Q: What surface of the target does this binder cover?

A: The target is a putative Fis-like DNA-binding protein from Neisseria meningitidis serogroup B. The binder, a nanobody, covers parts of its helices, the loops joining them and its C-terminal tail. All structures and outcomes here are computed predictions, untested by experiment.

Q: Here is the target: MPHTLPDISQCIRQNLEQYFKDLNGTEPCGVYDMVLHQVEKPLLVCVMEQCGGNQSKASVMLGLNRNTLRKKLIQHGLL

And the starting nanobody: QWQLVESGGGLVQAGGSLRLSCTASGFTSIPDSMGWYRQTAGNEREWVAWIFLGGVALYADSVKGRFTISRDNAKNTVYLQMNSLKPEDTAVYYCAADSPELDEDDDDLYWGQGTPVTVSS

Predicted complex (target, then binder):
């Protein structure tokens, strides 16, 4: 029995397997953006918490320029 | 010239409440987000709470369920409602802001002067 945190890769795989099952023959579309959007928001929230709301620190931690981080925060309703 | 002015600090008994406010002025545009840090003697400033322009709020674990941050965008003011205060909450509370006006090379927030809060047992 594993005692470690869930593997991100495993979580994505398991969720996509269920998604494909639920399609019942309908053609999938937009899968890349679907996964990215679902992963991105918790990533941003967690990092913003670690940085105490400081976008400059968060952008360095994420490896994004500040304008890119700000755009993503807007996209996810955080701004 | 930009300015963050805190108010509402003071002396309160454990279990009591205080409401801090911080008004931002002198910014060309409303800050993206604002929040509160606190500092005790001999320690680094500790993040307390943060609120984004859209109203989403984040809290440090130590204050979750006891503190509530809110924002009045028309007044450029943030509030920190501090309930169920403990002696451990004694600190100087600093308002902080993050704004599009920050220089890309500046890693710091804009800071207020601080308002002292003392929680007696």
């Amino acid at each position: 029995m594993p005692h470690t945190l869930p593997d991100i890769s495993q979580c994505i795989r398991q969720n996509l397997e269920q998604y494909f099952k639920d399609l019942n023959g309908t053609e999938p579309c937009g899968v890349y953006d679907m996964v990215l959007h679902q992963v991105e928001k918790p990533l941003l929230v967690c990092v913003m918490e670690q940085c105490g709301g400081n976008q400059s620190k968060a952008s360095v931690m994420l490896g994004l320029n500040r304008n890119t981080l700000r755009k993503k925060l807007i996209q996810h309703g955080l701004l | 010239q930009w300015q963050l002015v805190e108010s509402g600090g003071g002396l309160v008994q454990a279990g009591g409440s205080l409401r801090l406010s911080c008004t931002a002025s002198g910014f060309t545009s409303i800050p993206d987000s604002m929040g509160w840090y606190r500092q005790t003697a001999g320690n680094e400033r500790e993040w307390v709470a943060w609120i984004f322009l859209g109203g989403v709020a984040l809290y440090a674990d130590s204050v979750k369920g006891r503190f509530t941050i809110s924002r009045d965008n028309a007044k450029n003011t943030v509030y920190l409602q501090m309930n169920s205060l403990k002696p451990e909450d004694t600190a100087v509370y600093y308002c902080a802001a993050d704004s599009p006006e920050l220089d890309e090379d500046d890693d710091d927030l804009y800071w207020g002067q601080g308002t002292p809060v003392t929680v007696s047992s």

Numbering is sequential along each chain, with no antibody scheme. The binder's Asp98, in CDR3, forms a salt bridge with target Arg66, lies against target Gln55 and hydrogen-bonds to its backbone. How does changing Asp98 to Arg affect recognition?

A: Predicted recognition suffers, and the mutant has no reliable binding pose. It probably replaces attraction to target Arg66 with repulsion. The starting design remains our baseline, the best so far.

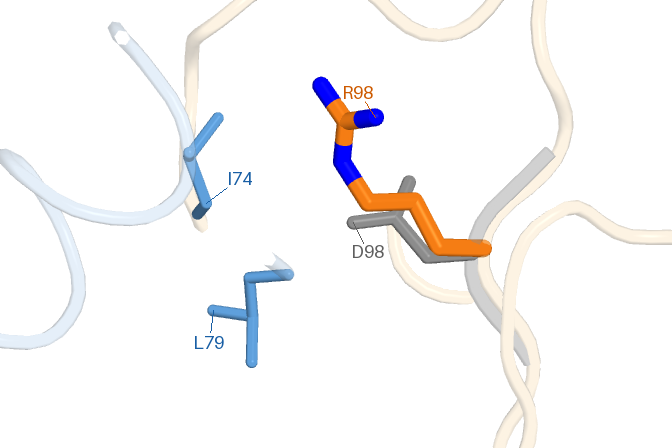
Asp98 to Arg near target Ile74 and Leu79, with the old binder overlaid on the new pose (old side chain gray, new orange, target blue). In every panel, a dashed line is a polar contact in that particular model; some don't hold up in repeat predictions, and the text doesn't count them.

Q: In CDR3, Leu102 rests on target Arg66, Asp103 has no stable contact, and Asp107's backbone hydrogen-bonds to target Asn54. If we change Leu102 to Arg, Asp103 to Gly and Asp107 to Glu, do we lose affinity?

A: No, we are predicted to gain it, and all three mutations enter the baseline. Arg102 hydrogen-bonds to target Ser56, though it lies against the like-charged Arg66. Glu107 keeps the backbone bond, and Gly103 has no steady partner. The new bond or glycine's flexibility may help, but their effects cannot be separated.

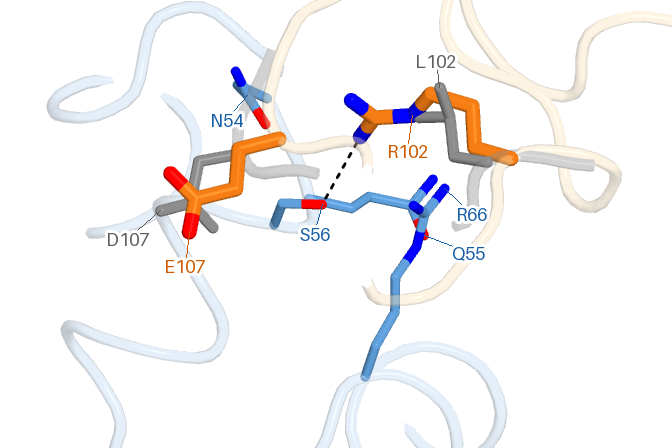
Leu102 to Arg and Asp107 to Glu, with target Asn54, Ser56 and Arg66.

Q: In CDR2, Trp50 covers target Gly52 and Gly53, hydrogen-bonding to the latter's backbone. Leu53 grazes target Leu78 and Leu79, while Leu58 meets target Met48 and Glu49. True or false: changing Trp50 to Thr, Leu53 to Trp and Leu58 to His loosens binding.

A: True, predicted binding is far weaker, and the mutant cannot be placed with confidence. Glycines expose backbone that suits a flat ring, so losing Trp50 may hurt, although either other mutation could too.

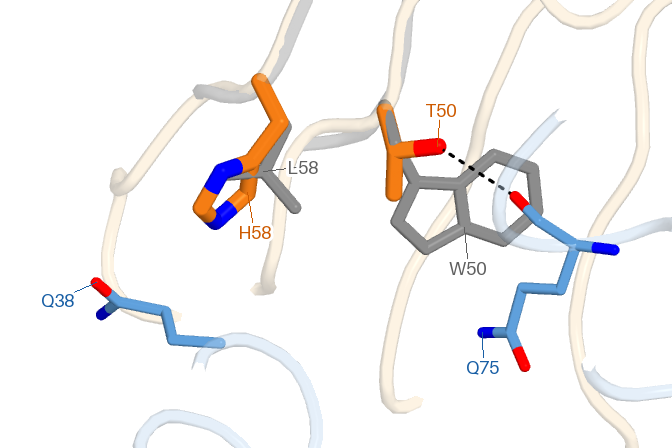
Trp50 to Thr and Leu58 to His, overlaid on the new pose near target Gln38 and Gln75.

Q: Ile30, in CDR1, makes no lasting contact. Could you help me understand the effect of Ile30 to Val?

A: Recognition looks essentially the same in the model. The smaller valine also stays clear of the target, and the baseline keeps Ile30.

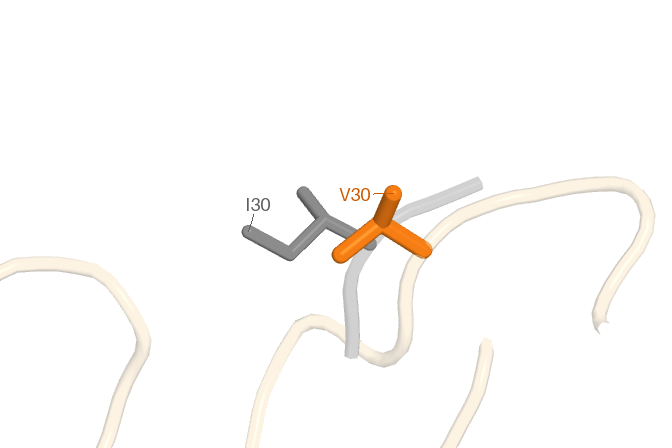
Ile30 to Val, with no target residue close enough to show.

Q: Glu104, in CDR3, also lacks a steady partner. If we change Glu104 to Asp, do we lose affinity?

A: No, predicted affinity is kept. Asp104 only brushes target Ser56 and Arg66. Nearby contacts shift, including loss of the bond from binder Arg102 to target Ser56, which suggests that bond is dispensable. Glu104 stays.

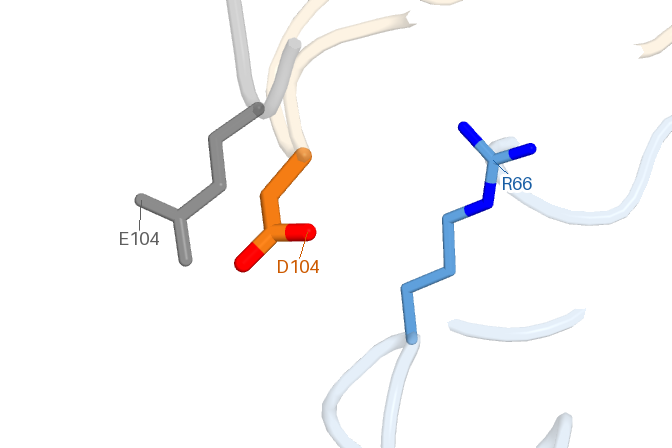
Glu104 to Asp beside target Arg66.

Q: True or false: changing Asp98 to Leu, at the position bonded to target Gln55 and Arg66, makes binding less tight.

A: True, and by a large predicted margin. No trustworthy pose emerges. Leucine is roughly aspartate's shape, but its side chain can form neither a salt bridge nor a hydrogen bond, which likely explains the loss.

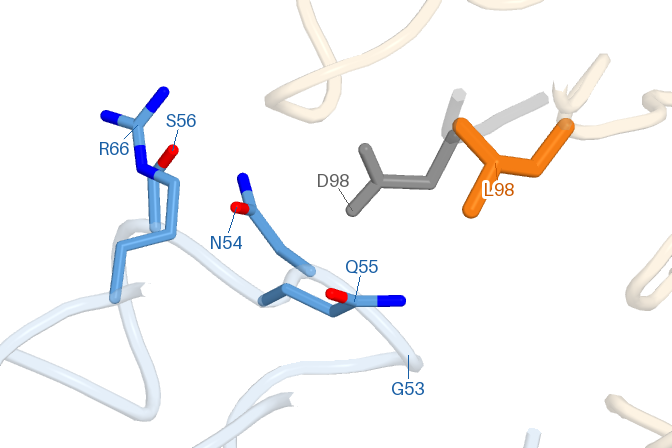
Asp98 to Leu, with target Asn54, Gln55 and Arg66.

Q: Pro31, in CDR1, has no persistent contact with the target. What does Pro31 to Leu do to recognition?

A: Predicted recognition improves, so Leu31 joins the baseline. It makes no steady contact either, while binder Asp98 and Arg102 lose their packing against target Gln55 and Arg66, respectively. The contacts do not explain this gain.

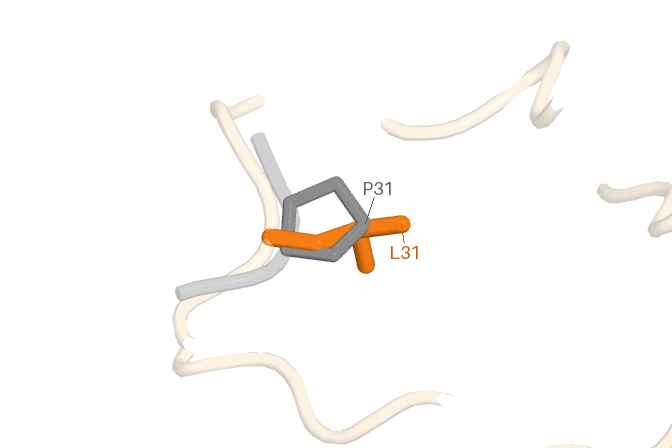
Pro31 to Leu, with no target residue within drawing range.

Q: Glu107 holds target Asn54 through its own backbone. If we change Glu107 to Thr, does affinity fall?

A: No, computed affinity holds level. Thr107 keeps that bond, which needs no particular side chain, and leans on target Ser56. The added contact apparently brings little, and the mutation is not kept.

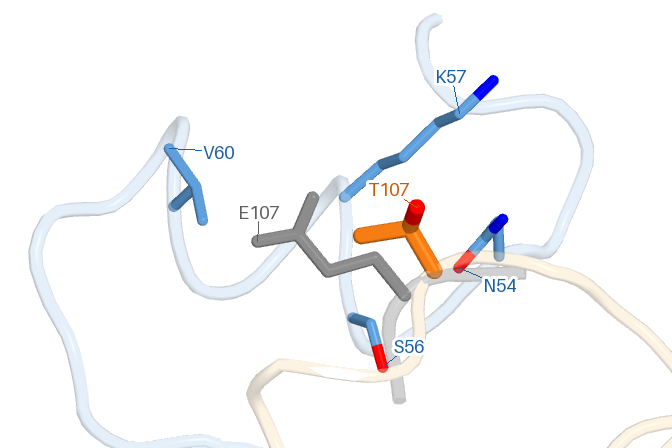
Glu107 to Thr, with target Asn54, Ser56 and Lys57.

Q: Val56, in CDR2, sits against target Leu78. True or false: the Val56 to Leu mutant binds less tightly than the baseline.

A: False; modelled binding is roughly equal. The longer leucine reaches target Val45 as well as Leu78, but framework Tyr37 loses its packing on target Gly52. Either hydrophobic side chain seems adequate, and Val56 remains.

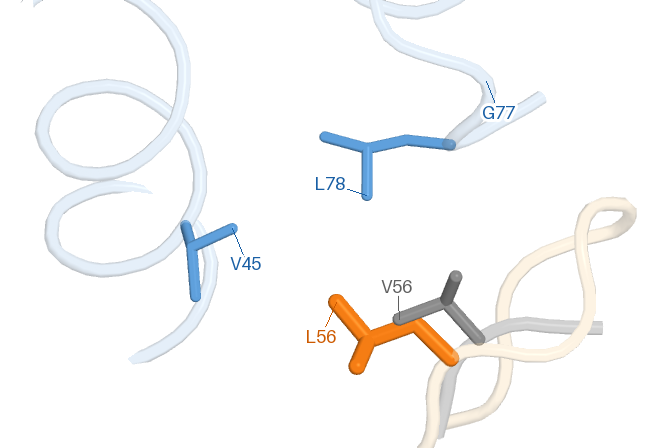
Val56 to Leu, with target Val45, Gly77 and Leu78.

Q: How does recognition respond to Glu107 to Leu, at the residue whose backbone bonds to target Asn54?

A: It is predicted to improve, and Leu107 enters the baseline. The bond persists, and leucine lies against target Ser56 and Lys57. Binder Gly103 gains a backbone bond to target Ser56, and binder Glu104 settles against target Arg66. Threonine brings those neighbouring gains too, so leucine's advantage may lie in reaching Lys57, whose long hydrocarbon stem suits a nonpolar partner.

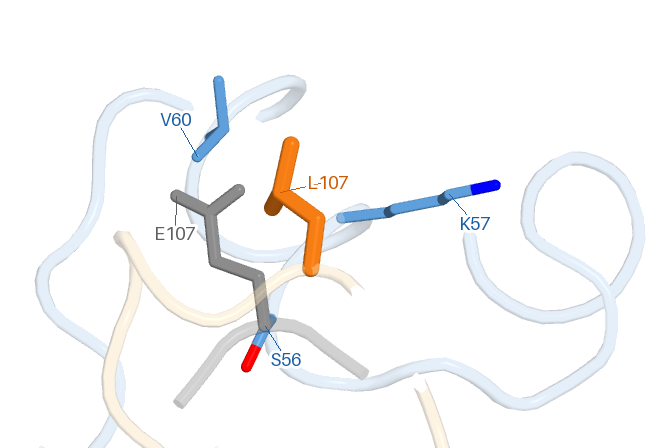
Glu107 to Leu, with target Ser56, Lys57 and Val60.

Q: Glu104 now lies along target Asn65 and Arg66, hydrogen-bonding to the latter's backbone. If we change Glu104 to Trp, do we lose affinity?

A: Yes, predicted affinity falls. Trp104 trades those contacts for target Val60, and binder Asp106 loses its backbone bond to target Ser56. The bulky ring probably rearranges the loop, at a cost that new hydrogen bonds from binder Arg102 do not repay.

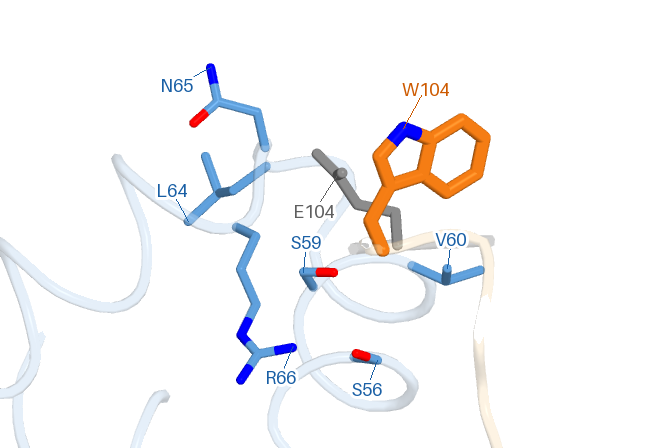
Glu104 to Trp, with target Val60, Asn65 and Arg66.

Q: Leu53 skims target Leu79, while Arg102's backbone and Glu104 both bond to target Arg66. True or false: combining Leu53 to Arg, Arg102 to Leu and Glu104 to Asp weakens binding.

A: True, it is expected to be much weaker. Arg53 comes close to target Arg70, while Leu102 rests on target Arg66 and Asp104 hardly reaches it. Charge repulsion and lost hydrogen bonds are both plausible causes, but no single mutation can be blamed.

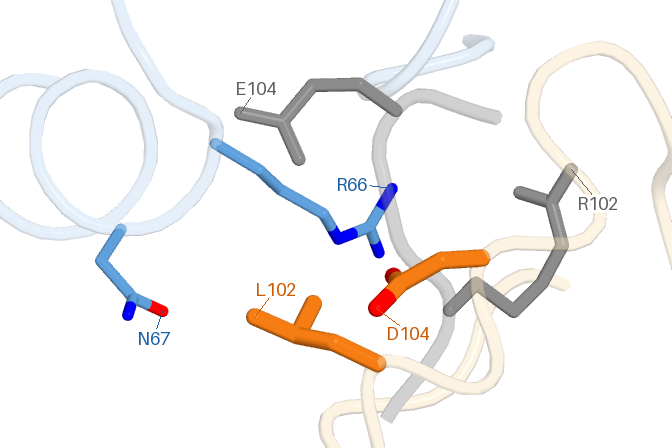
Arg102 to Leu and Glu104 to Asp, overlaid on the new pose near target Arg66 and Asn67.

Q: I wonder about Asp98 to His, given the aspartate's bonds to target Gln55 and Arg66. What happens to recognition?

A: It suffers greatly in the prediction. His98 hydrogen-bonds to both residues, but the salt bridge is gone, as is binder Trp50's bond to target Gly53. Together with the arginine and leucine mutants, this suggests the site needs a negative charge, beyond hydrogen bonding alone.

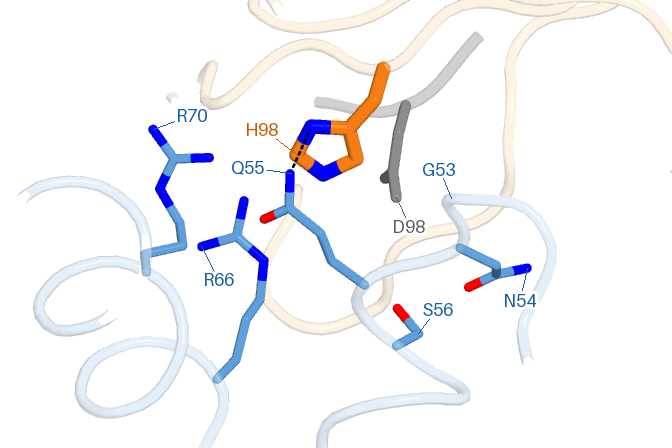
Asp98 to His, with target Gln55, Arg66 and Arg70.

Q: Val56 touches target Leu78, Glu104 meets target Asn65 and Arg66, and Leu107 covers target Ser56 and Lys57. Do Val56 to Leu, Glu104 to Asp and Leu107 to Glu together cost affinity?

A: Yes, computed affinity drops. Leu56 adds target Val45, but Asp104 makes only glancing contact, Glu107 keeps just its backbone bond, and binder Phe52 loses target Leu78 and Leu79. Undoing the favorable Leu107 probably contributes, since the other mutations are each neutral on earlier baselines.

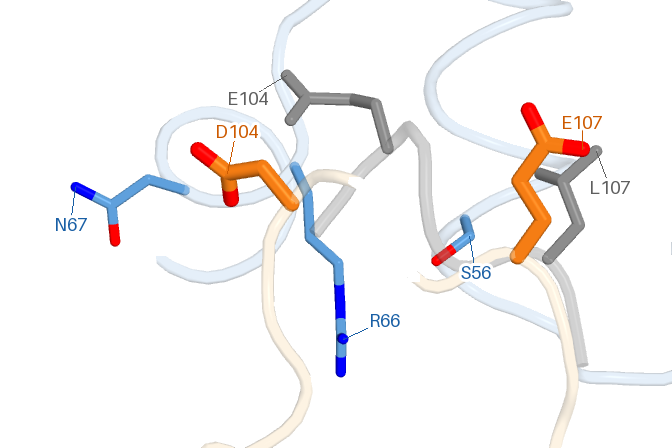
Glu104 to Asp and Leu107 to Glu, overlaid on the new pose near target Ser56, Arg66 and Asn67.

Q: Pro100, in CDR3, presses against target Arg70. True or false: the Pro100 to Gln mutant binds less tightly.

A: False; predicted binding is about equal. Gln100 keeps that contact and adds a hydrogen bond to it. Losing proline's rigidity may offset the bond, and the baseline retains Pro100.

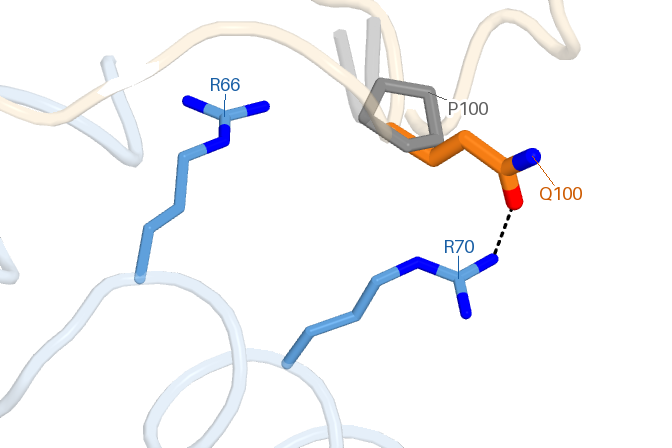
Pro100 to Gln, with target Arg66 and Arg70.

Q: Val56 contacts target Leu78, Gly103's backbone bonds to target Ser56, and Glu104 adjoins target Asn65 and Arg66. How do Val56 to Leu, Gly103 to Asp and Glu104 to Asp affect recognition?

A: Modelled recognition suffers. Leu56 still meets target Leu78 and Asp104 holds target Arg66, though not Asn65, while Asp103 loses the backbone bond. Glycine may permit a turn that aspartate disfavors, but this mutant does not isolate that effect.

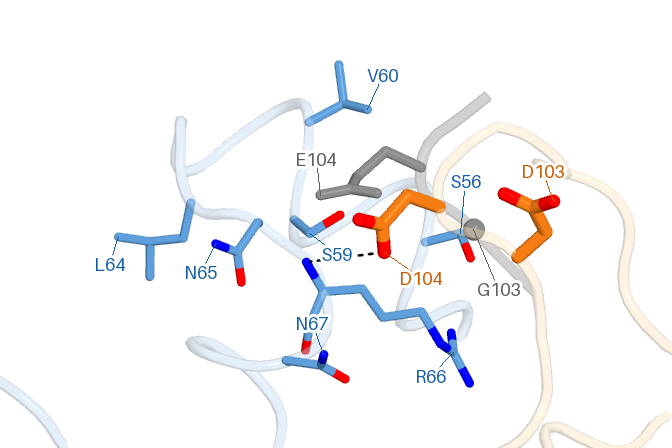
Gly103 to Asp and Glu104 to Asp, with target Ser56, Asn65 and Arg66.

Q: Phe52, in CDR2, nestles among target Met48, Leu78 and Leu79. If we change Phe52 to Leu, do we lose affinity?

A: Yes, predicted affinity falls sharply. Leu52 reaches only target Leu78, and binder Arg102 and Gly103 lose their backbone bonds to the target. The aromatic ring probably spans a hydrophobic patch too wide for leucine.

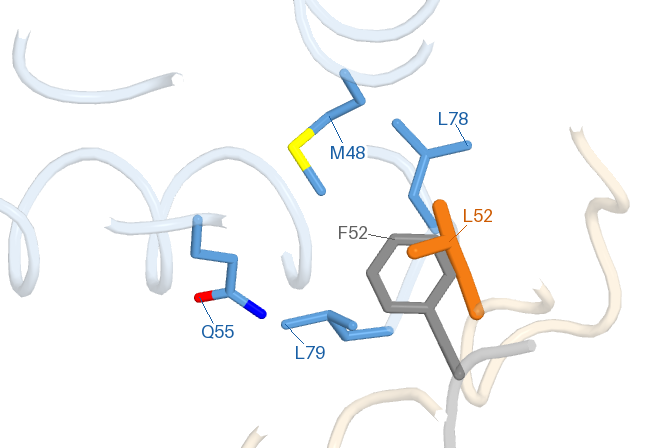
Phe52 to Leu, with target Met48, Leu78 and Leu79.

Q: Which design comes out best overall?

A: The one carrying Pro31 to Leu, Leu102 to Arg, Asp103 to Gly and Asp107 to Leu. It is predicted to bind far better than the start, with moderate confidence in its interface.

Its sequence is: QWQLVESGGGLVQAGGSLRLSCTASGFTSILDSMGWYRQTAGNEREWVAWIFLGGVALYADSVKGRFTISRDNAKNTVYLQMNSLKPEDTAVYYCAADSPERGEDDLDLYWGQGTPVTVSS

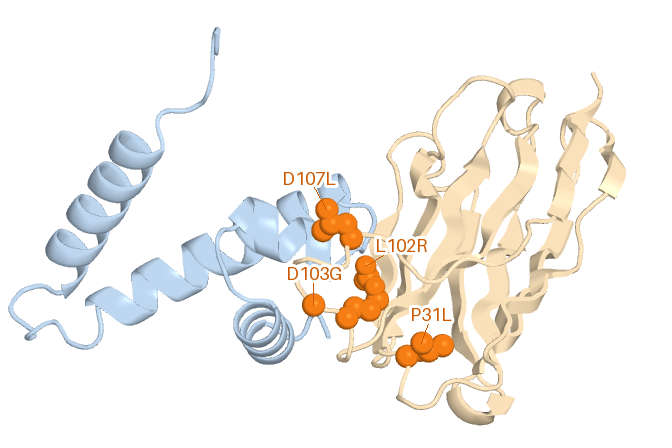
The whole final complex, with the target pale blue, the binder pale orange and side chains that differ from the start as orange spheres.

Q: So what does this target want from a binder?

A: The predictions favor acids facing its arginines: above all Asp98 opposite target Arg66, with Asp32, never varied here, opposite target Arg70. They also favor a broad aromatic side chain, Phe52, on the hydrophobic patch formed by target Met48, Leu78 and Leu79. Binder Tyr37, Trp47, Trp50 and Leu58 cover the adjacent helix end and glycine loop, though their individual worth is unresolved.

In CDR3, the predictions favor nonpolar Leu107 against target Ser56 and Lys57 and, more tentatively, a flexible Gly103 and an acidic residue at 104. In CDR1 they prefer Leu31, for unclear reasons. Binder positions 30, 56 and 100 tolerate the substitutions tried, without benefit. The changes to avoid, by these predictions, are removing the charge at 98, shrinking Phe52, putting a bulky ring at 104 and, possibly, placing a positive charge near target Arg70.